The starting design was an antibody Fv modelled against an HTH cro/C1-type domain-containing protein from Bacillaceae, where it sat mainly on the helical N-terminal region. All structures and outcomes here are computational: predictions, not assays, decided how each variant fared.

Target sequence: MSFGNRLKKARERMGLSQKFAAEKLGIKNNTLSSYESDVRQPDLDMLKKISDLYEVSVDYLVNGDNTSSREVAEKAYNDPDFQYAMRSLHGMNQESKEEVLNFIEYIMQRQKGRKPGQRQPNPPRFNKD

Starting design: VH: EVQLVESGGGLVQPGGSLRLSCAASGFTVSNRTMSWVRQAPGKGLEWVATIRNGGGNTYYLDSVKGRFTISRDSSKNTLYLQMNSLRAEDTAVYYCAPLSPMLSDYWGQGTLVTVSS VL: DIQMTQSPSSLSASVGDRVTITCKASQNIDDKLAWYQQKPGKAPKTLIYLATSLETGVPSRFSGSGSGTDFTLTISSLQPEDFATYFCLQLYSNRHTFGQGTKVEIK

The two are predicted to dock like this:
Amino acid sequence: MSFGNRLKKARERMGLSQKFAAEKLGIKNNTLSSYESDVRQPDLDMLKKISDLYEVSVDYLVNGDNTSSREVAEKAYNDPDFQYAMRSLHGMNQESKEEVLNFIEYIMQRQKGRKPGQRQPNPPRFNKD
Amino acid sequence: EVQLVESGGGLVQPGGSLRLSCAASGFTVSNRTMSWVRQAPGKGLEWVATIRNGGGNTYYLDSVKGRFTISRDSSKNTLYLQMNSLRAEDTAVYYCAPLSPMLSDYWGQGTLVTVSS
Amino acid sequence: DIQMTQSPSSLSASVGDRVTITCKASQNIDDKLAWYQQKPGKAPKTLIYLATSLETGVPSRFSGSGSGTDFTLTISSLQPEDFATYFCLQLYSNRHTFGQGTKVEIK
């Protein structure tokens, strides 16, 4: 799906006409039409306004629909535990970061994989080198 | 024309439960970020909860987290607030609204919740 | 959470006065601020969105200014229908917060 098509779908999902959306963005209708047809691209400031107006992330508009990744990012940003984790990871060396990421992957596989008869993954090793 | 009608308020004892409804017309509830805002008698506005459009991530005022649940039903075009373990300080008029940085939005007329012995 | 400190908590003014209400955020919220008017017994009504943009149907005597942390709502010439309570709201985070409100009363 193209960038212009994602813009159009996001606008239509909000129930906004092209004319009304252009007025709210402070641009001409034909300018918004050119964005939706991929003839022109909005600059970063306009993209932020579009993100606010359509209530979608800039990441979605630029990179496409990864609803799981977008939801995870938004949820994580507002989560105090995520904020703690990011500050902690910022202070870690690369080897320690890799160990943390391996443990996260282990936990995620445990949570996903539980069905009757399904084998649980082994925990990652933490004492590397 | 956009309309929002809150309902389900009433008198309830502390520790009790209520479910508020917000019936919407003129737009699709699941396509908008929707919020509950409350106002205690004679007091200011207080944001209570938000449910994001699309994936439906939820956010809560700290004092209601774990007790209140915001949800929606797309088939009925209705937003809900399930309120459990109610306290006297939850007494307020409750409004629903699609809050947005850029779209100024419609508010209902509110529904009164009174939590009293 | 982002605190919104609104000043004053109340004011008295006469018809024709210039009224200024301020709102200060505890951190940068860019322009993600809205101003609301509320009359007794009524739901709030939007005046200003994105800090400076006038909502459709709102009289031009209302204006908003500011960005970042410091925001101002101005009524250039107060009218009888403007006696109400005014609120700011930050919409920068998904955990929204209101200012405590400013009651504008007739002098």
């Amino acid at each position: 799906m193209s960038f212009g098509n994602r813009l159009k779908k996001a606008r239509e999902r909000m129930g906004l006409s092209q004319k009304f959306a252009a007025e709210k963005l402070g641009i001409k209708n034909n300018t918004l039409s050119s964005y939706e047809s991929d003839v022109r691209q909005p600059d970063l400031d306009m993209l932020k306004k579009i993100s606010d107006l359509y209530e979608v992330s800039v990441d979605y508009l630029v990179n496409g629909d990864n609803t799981s990744s977008r939801e995870v990012a938004e949820k994580a940003y507002n989560d105090p535990d995520f904020q703690y984790a990011m500050r902690s990871l910022h202070g870690m060396n690369q080897e320690s970061k890799e160990e943390v990421l391996n443990f996260i992957e282990y936990i995620m596989q445990r949570q996903k994989g539980r069905k009757p008869g399904q084998r649980q993954p082994n925990p990652p090793r933490f004492n590397k080198d | 024309e956009v309309q929002l009608v809150e309902s389900g308020g009433g008198l309830v004892q502390p520790g009790g439960s209520l479910r508020l409804s917000c019936a919407a017309s003129g737009f699709t509830v699941s396509n908008r970020t929707m919020s509950w805002v409350r106002q205690a008698p004679g007091k200011g506005l207080e944001w209570v909860a938000t449910i994001r459009n699309g994936g439906g991530n939820t956010y809560y005022l700290d004092s209601v987290k774990g007790r209140f649940t915001i949800s929606r039903d797309s088939s009925k075009n209705t937003l809900y607030l399930q309120m459990n373990s109610l306290r006297a300080e939850d007494t307020a008029v409750y409004y629903c609204a699609p809050l947005s940085p850029m779209l100024s939005d419609y508010w209902g007329q509110g529904t009164l919740v009174t939590v009293s012995s | 959470d982002i605190q919104m400190t609104q000043s004053p908590s109340s004011l008295s003014a006469s018809v024709g006065d210039r009224v200024t209400i301020t709102c200060k955020a505890s951190q940068n919220i860019d322009d993600k601020l809205a101003w609301y008017q509320q009359k007794p017994g009524k739901a709030p009504k939007t005046l200003i969105y994105l800090a400076t943009s006038l909502e459709t149907g709102v009289p031009s005597r209302f204006s908003g200014s500011g960005s970042g942390t410091d925001f101002t709502l101005t009524i250039s010439s107060l009218q009888p229908e403007d006696f109400a309570t005014y609120f700011c709201l930050q919409l920068y985070s998904n955990r929204h917060t209101f200012g405590q409100g400013t009651k504008v009363e007739i002098k």

Numbering is sequential along each chain. Binder residues are marked HC (heavy chain) or LC (light chain), and unmarked residues belong to the target.

In CDR-H1, HC Asn31 hydrogen-bonded to the Arg13 backbone, HC Arg32 packed against Met14 and formed a salt bridge with Glu55, and HC Thr33 hydrogen-bonded to Glu55. HC Arg52 bonded to the Glu55 backbone. In CDR-H3, HC Pro101, HC Met102 and HC Leu103 together covered Phe20, Lys24, Asp52 and Leu53. LC Lys32 paired with Asp52, while LC Tyr49 and LC Glu55 held Lys24. This design was the first baseline.

Round 1 combined HC Arg32→Phe/LC Tyr49→Trp, and computed binding went down sharply. The CDR-H1 substitution removed the charge facing Glu55, and the framework one replaced the tyrosine that had hydrogen-bonded to Lys24 with a bulkier ring. Either could have hurt, but the variant had no reliable pose to inspect.

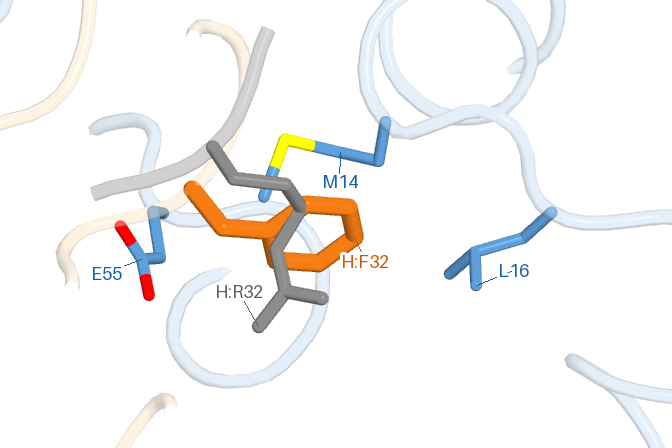
HC Arg32→Phe beside Met14, Leu16 and Glu55, with the old side chain gray, the new one orange and target residues blue. In every panel, a dashed line is a polar contact in that particular model; only those that persist from model to model count as bonds in the text.

In round 2, HC Arg32→Pro/HC Asn57→Phe left computed binding about level, and the baseline was kept. Proline retained the Met14 contact without the salt bridge, and HC Phe57 in CDR-H2 reached Leu101. The pose shifted: HC Asp105 paired with Lys24 and HC Tyr106 met Phe20, while LC Lys32 stopped packing against Asp52. The gains may have offset the losses, so the arginine was not indispensable.

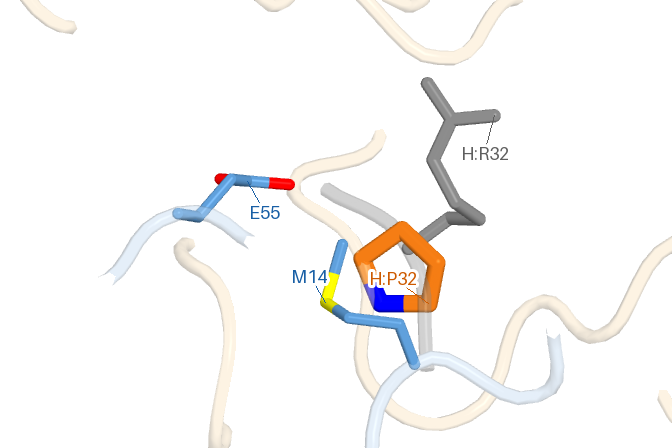
HC Arg32→Pro near Met14 and Glu55, with the old binder laid onto the new pose.

HC Tyr59→Arg/HC Leu103→Ile, in round 3, ranked lower. HC Tyr59 in CDR-H2 had no steady contact, whereas HC Leu103 had rested on Phe20 and Leu53. Isoleucine branches closer to the backbone and may fit that hydrophobic patch less well, although the placement was too uncertain to tell.

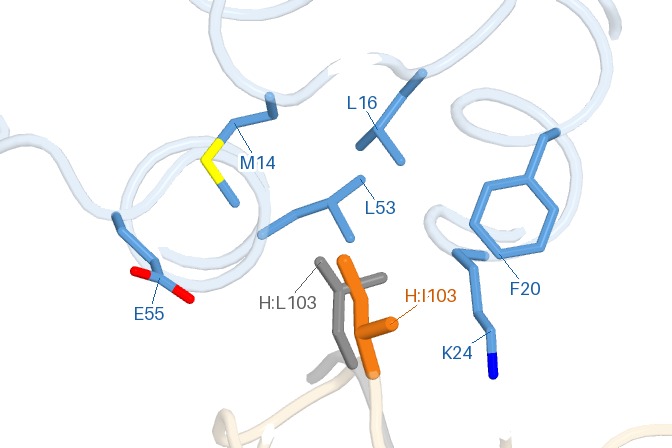
HC Leu103→Ile among Met14, Leu16, Phe20, Lys24, Leu53 and Glu55.

Round 4 introduced HC Gly54→Ile/HC Ser104→Ile, and the modelled interface deteriorated. The CDR-H2 glycine had only grazed Arg13, and the CDR-H3 serine had no lasting contact. Branched side chains might have strained these loops, but the old contacts did not explain the drop, and no dependable pose emerged.

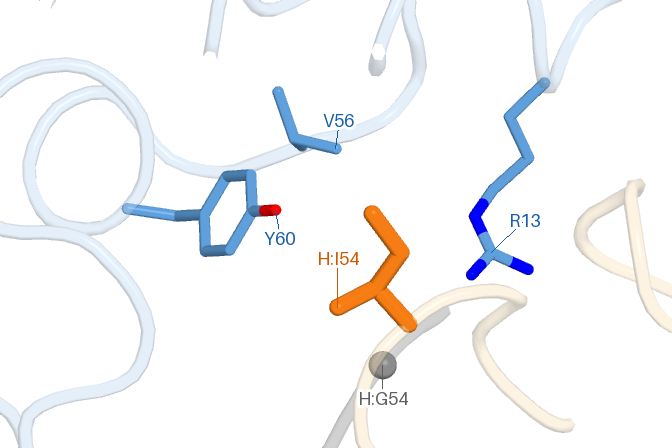
HC Gly54→Ile near Arg13, Val56 and Tyr60.

The round 5 substitutions, HC Ser100→Ala/HC Met102→Ile/LC Leu91→Tyr, were predicted to diminish binding greatly. HC Ser100 had brushed Asp52 and Glu55, and LC Leu91 in CDR-L3 had no steady partner. HC Met102 had spanned Lys24, Asp52 and Leu53, a reach that a shorter, stiffer isoleucine might lack. With no convincing pose, this remained a guess.

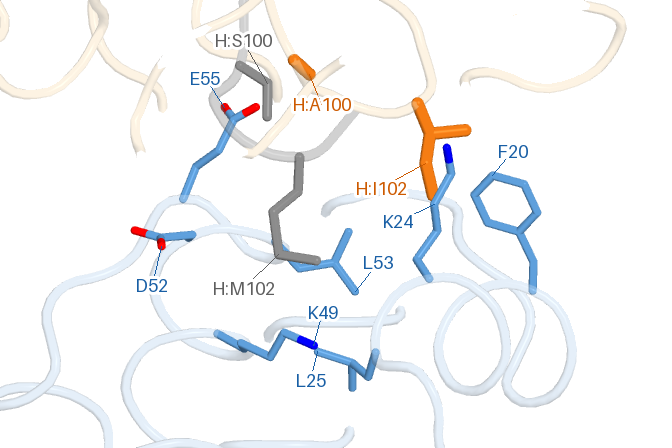
HC Met102→Ile/HC Ser100→Ala laid onto the earlier pose, near Lys24, Asp52, Leu53 and Glu55.

For round 6, HC Gly56→Asn/LC Lys32→Leu ranked far lower. The CDR-H2 glycine had made no steady contact, but the CDR-L1 lysine had formed a salt bridge with Asp52. Leucine would leave that acid near LC Asp31 without its counter-charge, a plausible cost, though the variant could not be placed with confidence.

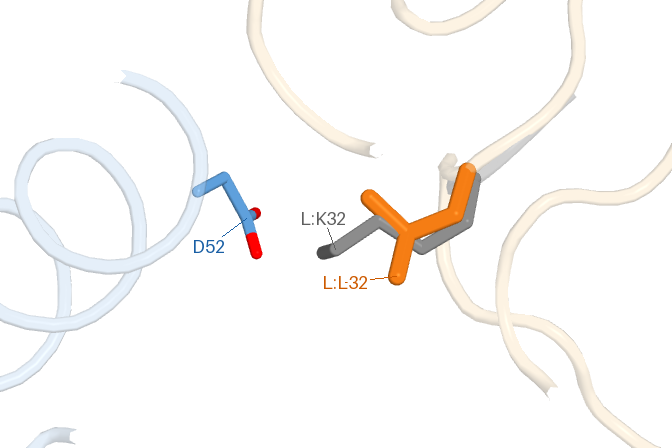
LC Lys32→Leu beside Asp52, with the variant laid onto the earlier pose.

Round 7 paired HC Arg32→Val/HC Ser100→Ala and was inferior by the score. Both polar side chains had lain near Glu55, and neither replacement could bond to its carboxylate. Losing them together may have mattered, but no firm pose was available to show it.

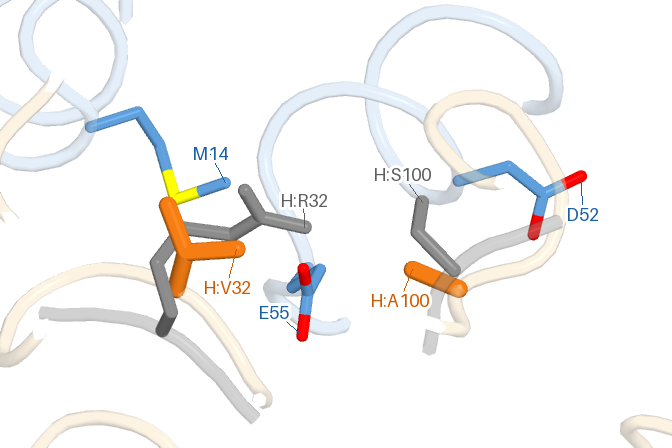
HC Arg32→Val/HC Ser100→Ala near Met14, Asp52 and Glu55.

With HC Arg32→Lys/HC Asn57→Gly/LC Asn94→Phe in round 8, computed binding went down. Lysine preserved the charge facing Glu55, HC Asn57 had only skimmed Glu74, and LC Asn94 in CDR-L3 had no regular partner. The pose was unresolved, and retaining the charge was not enough in this combination.

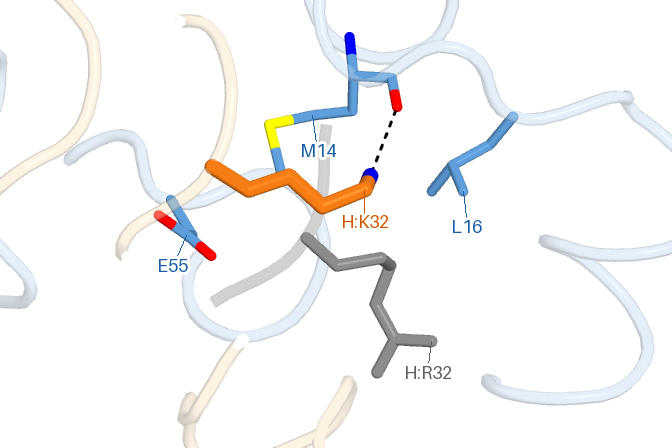
HC Arg32→Lys beside Met14, Leu16 and Glu55.

Round 9, HC Asn31→Trp/HC Arg52→His/LC Asn94→Arg, also ranked lower. The two heavy-chain residues had hydrogen-bonded to the backbones of Arg13 and Glu55. Such bonds depend on reach and angle, which the new rings may not have matched, though the model gave no trustworthy placement.

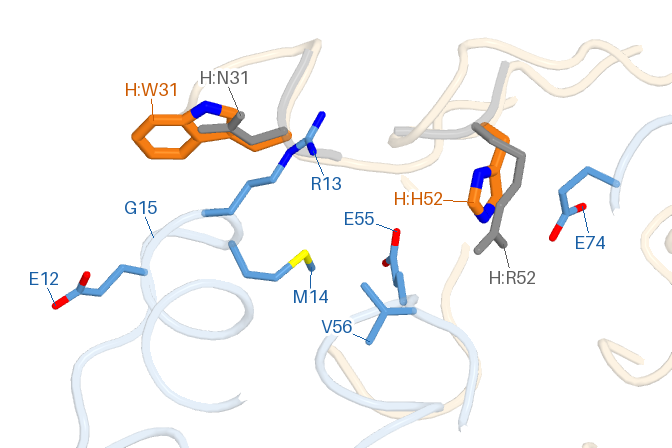
HC Asn31→Trp/HC Arg52→His near Arg13, Met14, Glu55 and Glu74.

In round 10, HC Gly54→Asp/HC Asn57→Ser/LC Asn94→Phe made little difference to the ranking. Faint contacts with Arg13 and Glu74 disappeared, and none of the new residues engaged the target steadily. The pose moved and HC Pro101 stopped packing against Asp52, at no evident net cost.

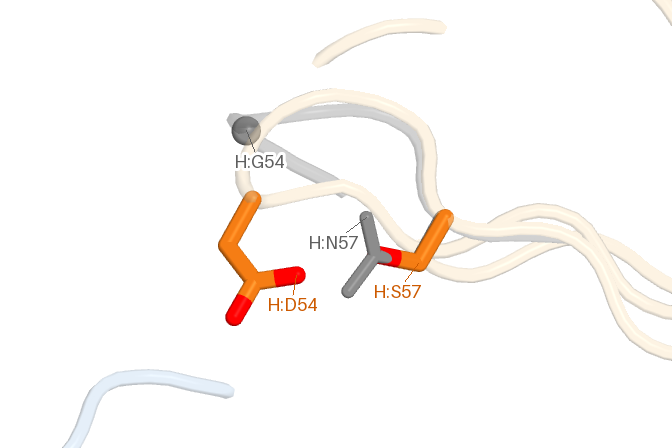
HC Asn57→Ser/HC Gly54→Asp, with the old binder laid onto the new pose and no target residue close enough to draw.

Computed binding was essentially unchanged by HC Gly55→Arg/LC Asn94→Gln in round 11. The arginine gave CDR-H2 a new contact with Thr67, while the glutamine found no steady partner. This peripheral contact apparently added little, and the starting design remained the baseline.

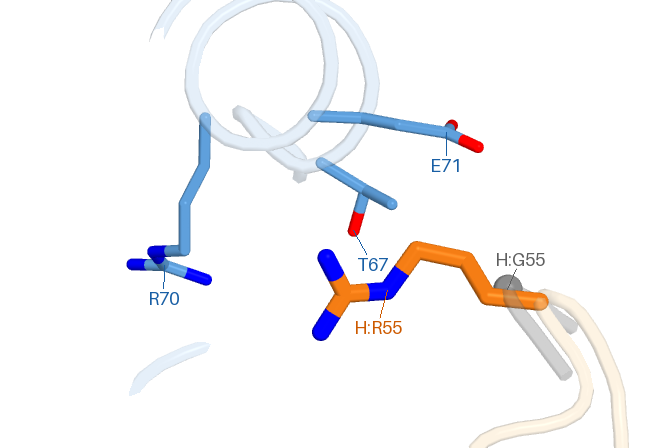
HC Gly55→Arg near Thr67, Arg70 and Glu71.

Round 12 brought HC Gly55→Tyr/HC Asn57→Lys, and the modelled interface improved. The tyrosine only brushed Thr67, and the lysine did not keep the asparagine's faint contact with Glu74. The pose shifted, but these contacts did not explain the gain. Both substitutions were carried forward as the new baseline.

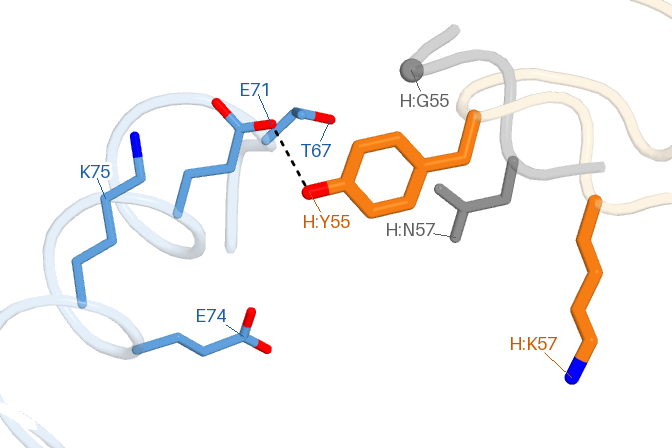
HC Gly55→Tyr/HC Asn57→Lys near Thr67, Glu71, Glu74 and Lys75.

In round 13, HC Lys57→Trp/LC Ser93→Glu/LC Asn94→Tyr was inferior to that baseline by the score. The pose changed, yet none of these CDR-H2 and CDR-L3 positions held a steady contact before or after, leaving the cause unclear.

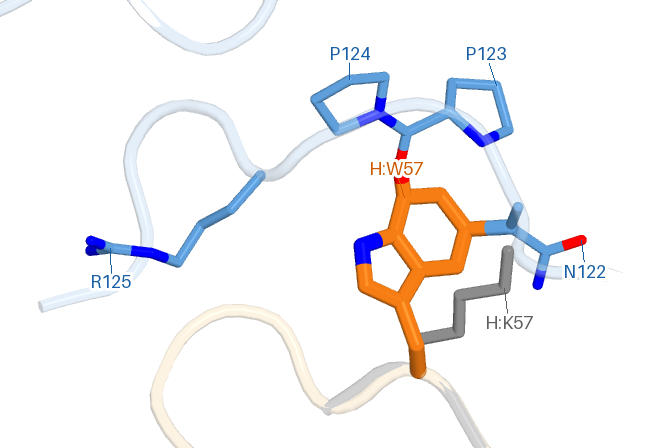
HC Lys57→Trp near Asn122, Pro123, Pro124 and Arg125, with the old binder laid onto the new pose.

Round 14 tested HC Lys57→Trp/LC Asn94→Tyr/LC His96→Leu, which was predicted to boost binding and became the baseline. None of the old residues had a steady contact. In the shifted pose, CDR-L3 engaged the target's C-terminal tail. LC Tyr94 lay against Pro124, Arg125 and Phe126, formed a backbone-to-backbone hydrogen bond with Pro124, and bonded to the Asn127 backbone. LC Leu96 packed against Phe126, a natural nonpolar pairing, while HC Trp57 had no steady partner.

Round 13 had carried the same tryptophan and tyrosine, so those two did not guarantee the gain. The difference lay in adding LC Leu96, keeping LC Ser93, or both.

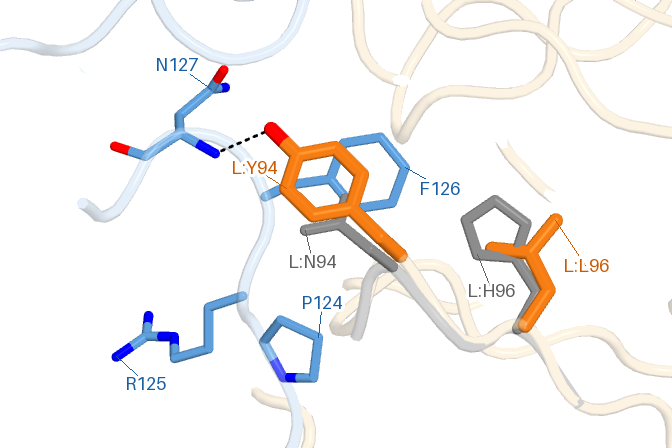
LC Asn94→Tyr/LC His96→Leu against Pro124, Arg125, Phe126 and Asn127, with the old binder laid onto the new pose.

Round 15 made HC Asn31→Tyr/HC Trp57→Lys/LC Thr56→His, and computed binding went down. HC Tyr31 still packed against Arg13 but lost the hydrogen bond to its backbone, and HC position 57 remained unengaged. In CDR-L2, LC His56 turned a glancing contact with Glu23 into a hydrogen bond. The pose shifted and HC Pro101 lost its packing against Asp52, so the losses seemingly outweighed the new bond.

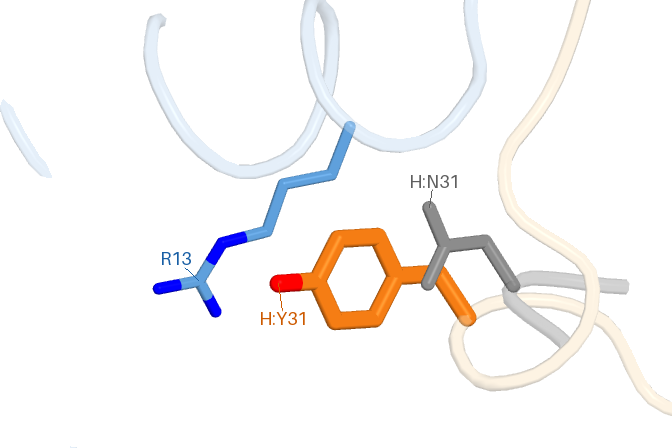
HC Asn31→Tyr beside Arg13.

In round 16, HC Ser100→Tyr/LC Leu50→Trp ranked far below the baseline. By then HC Ser100 hydrogen-bonded to Glu55 and packed against Phe126, and LC Leu50 in CDR-L2 rested on Lys49. Large rings probably crowded these occupied sites, although no credible pose was obtained.

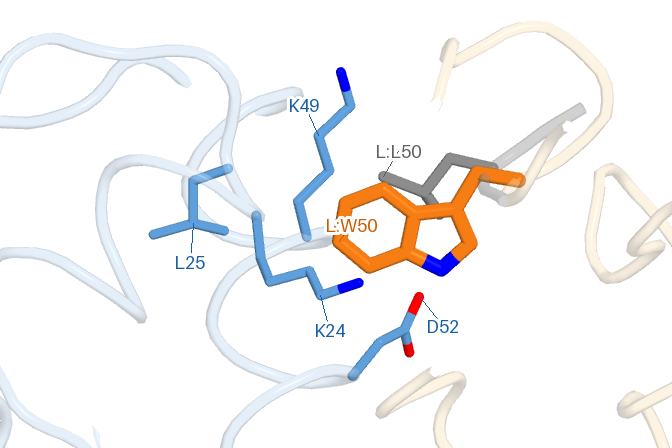
LC Leu50→Trp near Lys24, Leu25, Lys49 and Asp52.

The best design was therefore that of round 14, carrying HC Gly55→Tyr/HC Asn57→Trp/LC Asn94→Tyr/LC His96→Leu relative to the start. It ranked far higher than the starting design, with moderate confidence in its predicted interface.

Final design: VH: EVQLVESGGGLVQPGGSLRLSCAASGFTVSNRTMSWVRQAPGKGLEWVATIRNGYGWTYYLDSVKGRFTISRDSSKNTLYLQMNSLRAEDTAVYYCAPLSPMLSDYWGQGTLVTVSS VL: DIQMTQSPSSLSASVGDRVTITCKASQNIDDKLAWYQQKPGKAPKTLIYLATSLETGVPSRFSGSGSGTDFTLTISSLQPEDFATYFCLQLYSYRLTFGQGTKVEIK

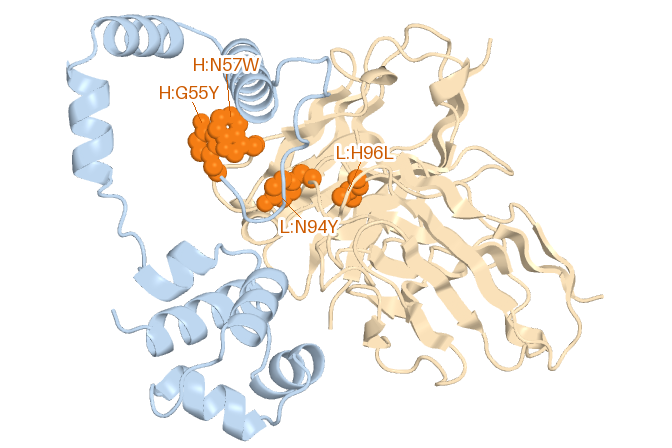
The whole final complex, with the target pale blue, the binder pale orange and side chains that differ from the start as orange spheres.

Against this target, the predictions favor a binder that holds both the helical face and the C-terminal tail. On the helical face, they favor flexible hydrophobic HC Met102 and HC Leu103 over Phe20, Lys24 and Leu53. Around these sit complementary charges, with LC Lys32 at Asp52, LC Glu55 at Lys24 and, more replaceably, HC Arg32 at Glu55. Small polar side chains at HC 31, 33 and 100 supply hydrogen bonds to Arg13 and Glu55.

On the tail, the predictions favor aromatic LC Tyr94 along Pro124 to Asn127, nonpolar LC Leu96 at Phe126, and small LC Ser93 near Pro123 and Pro124. LC Tyr92 and LC Asp30 add a hydrogen bond and a salt bridge to Arg125. The CDR-H2 positions HC 55 and 57 accepted varied side chains without a clear contact role.

The predictions disfavor bulky rings at HC 31, HC 100, LC 49 and LC 50, isoleucine at HC 102 or 103, and loss of the LC Lys32 charge. Each of these was tested alongside other substitutions, so the individual cautions remain inferences.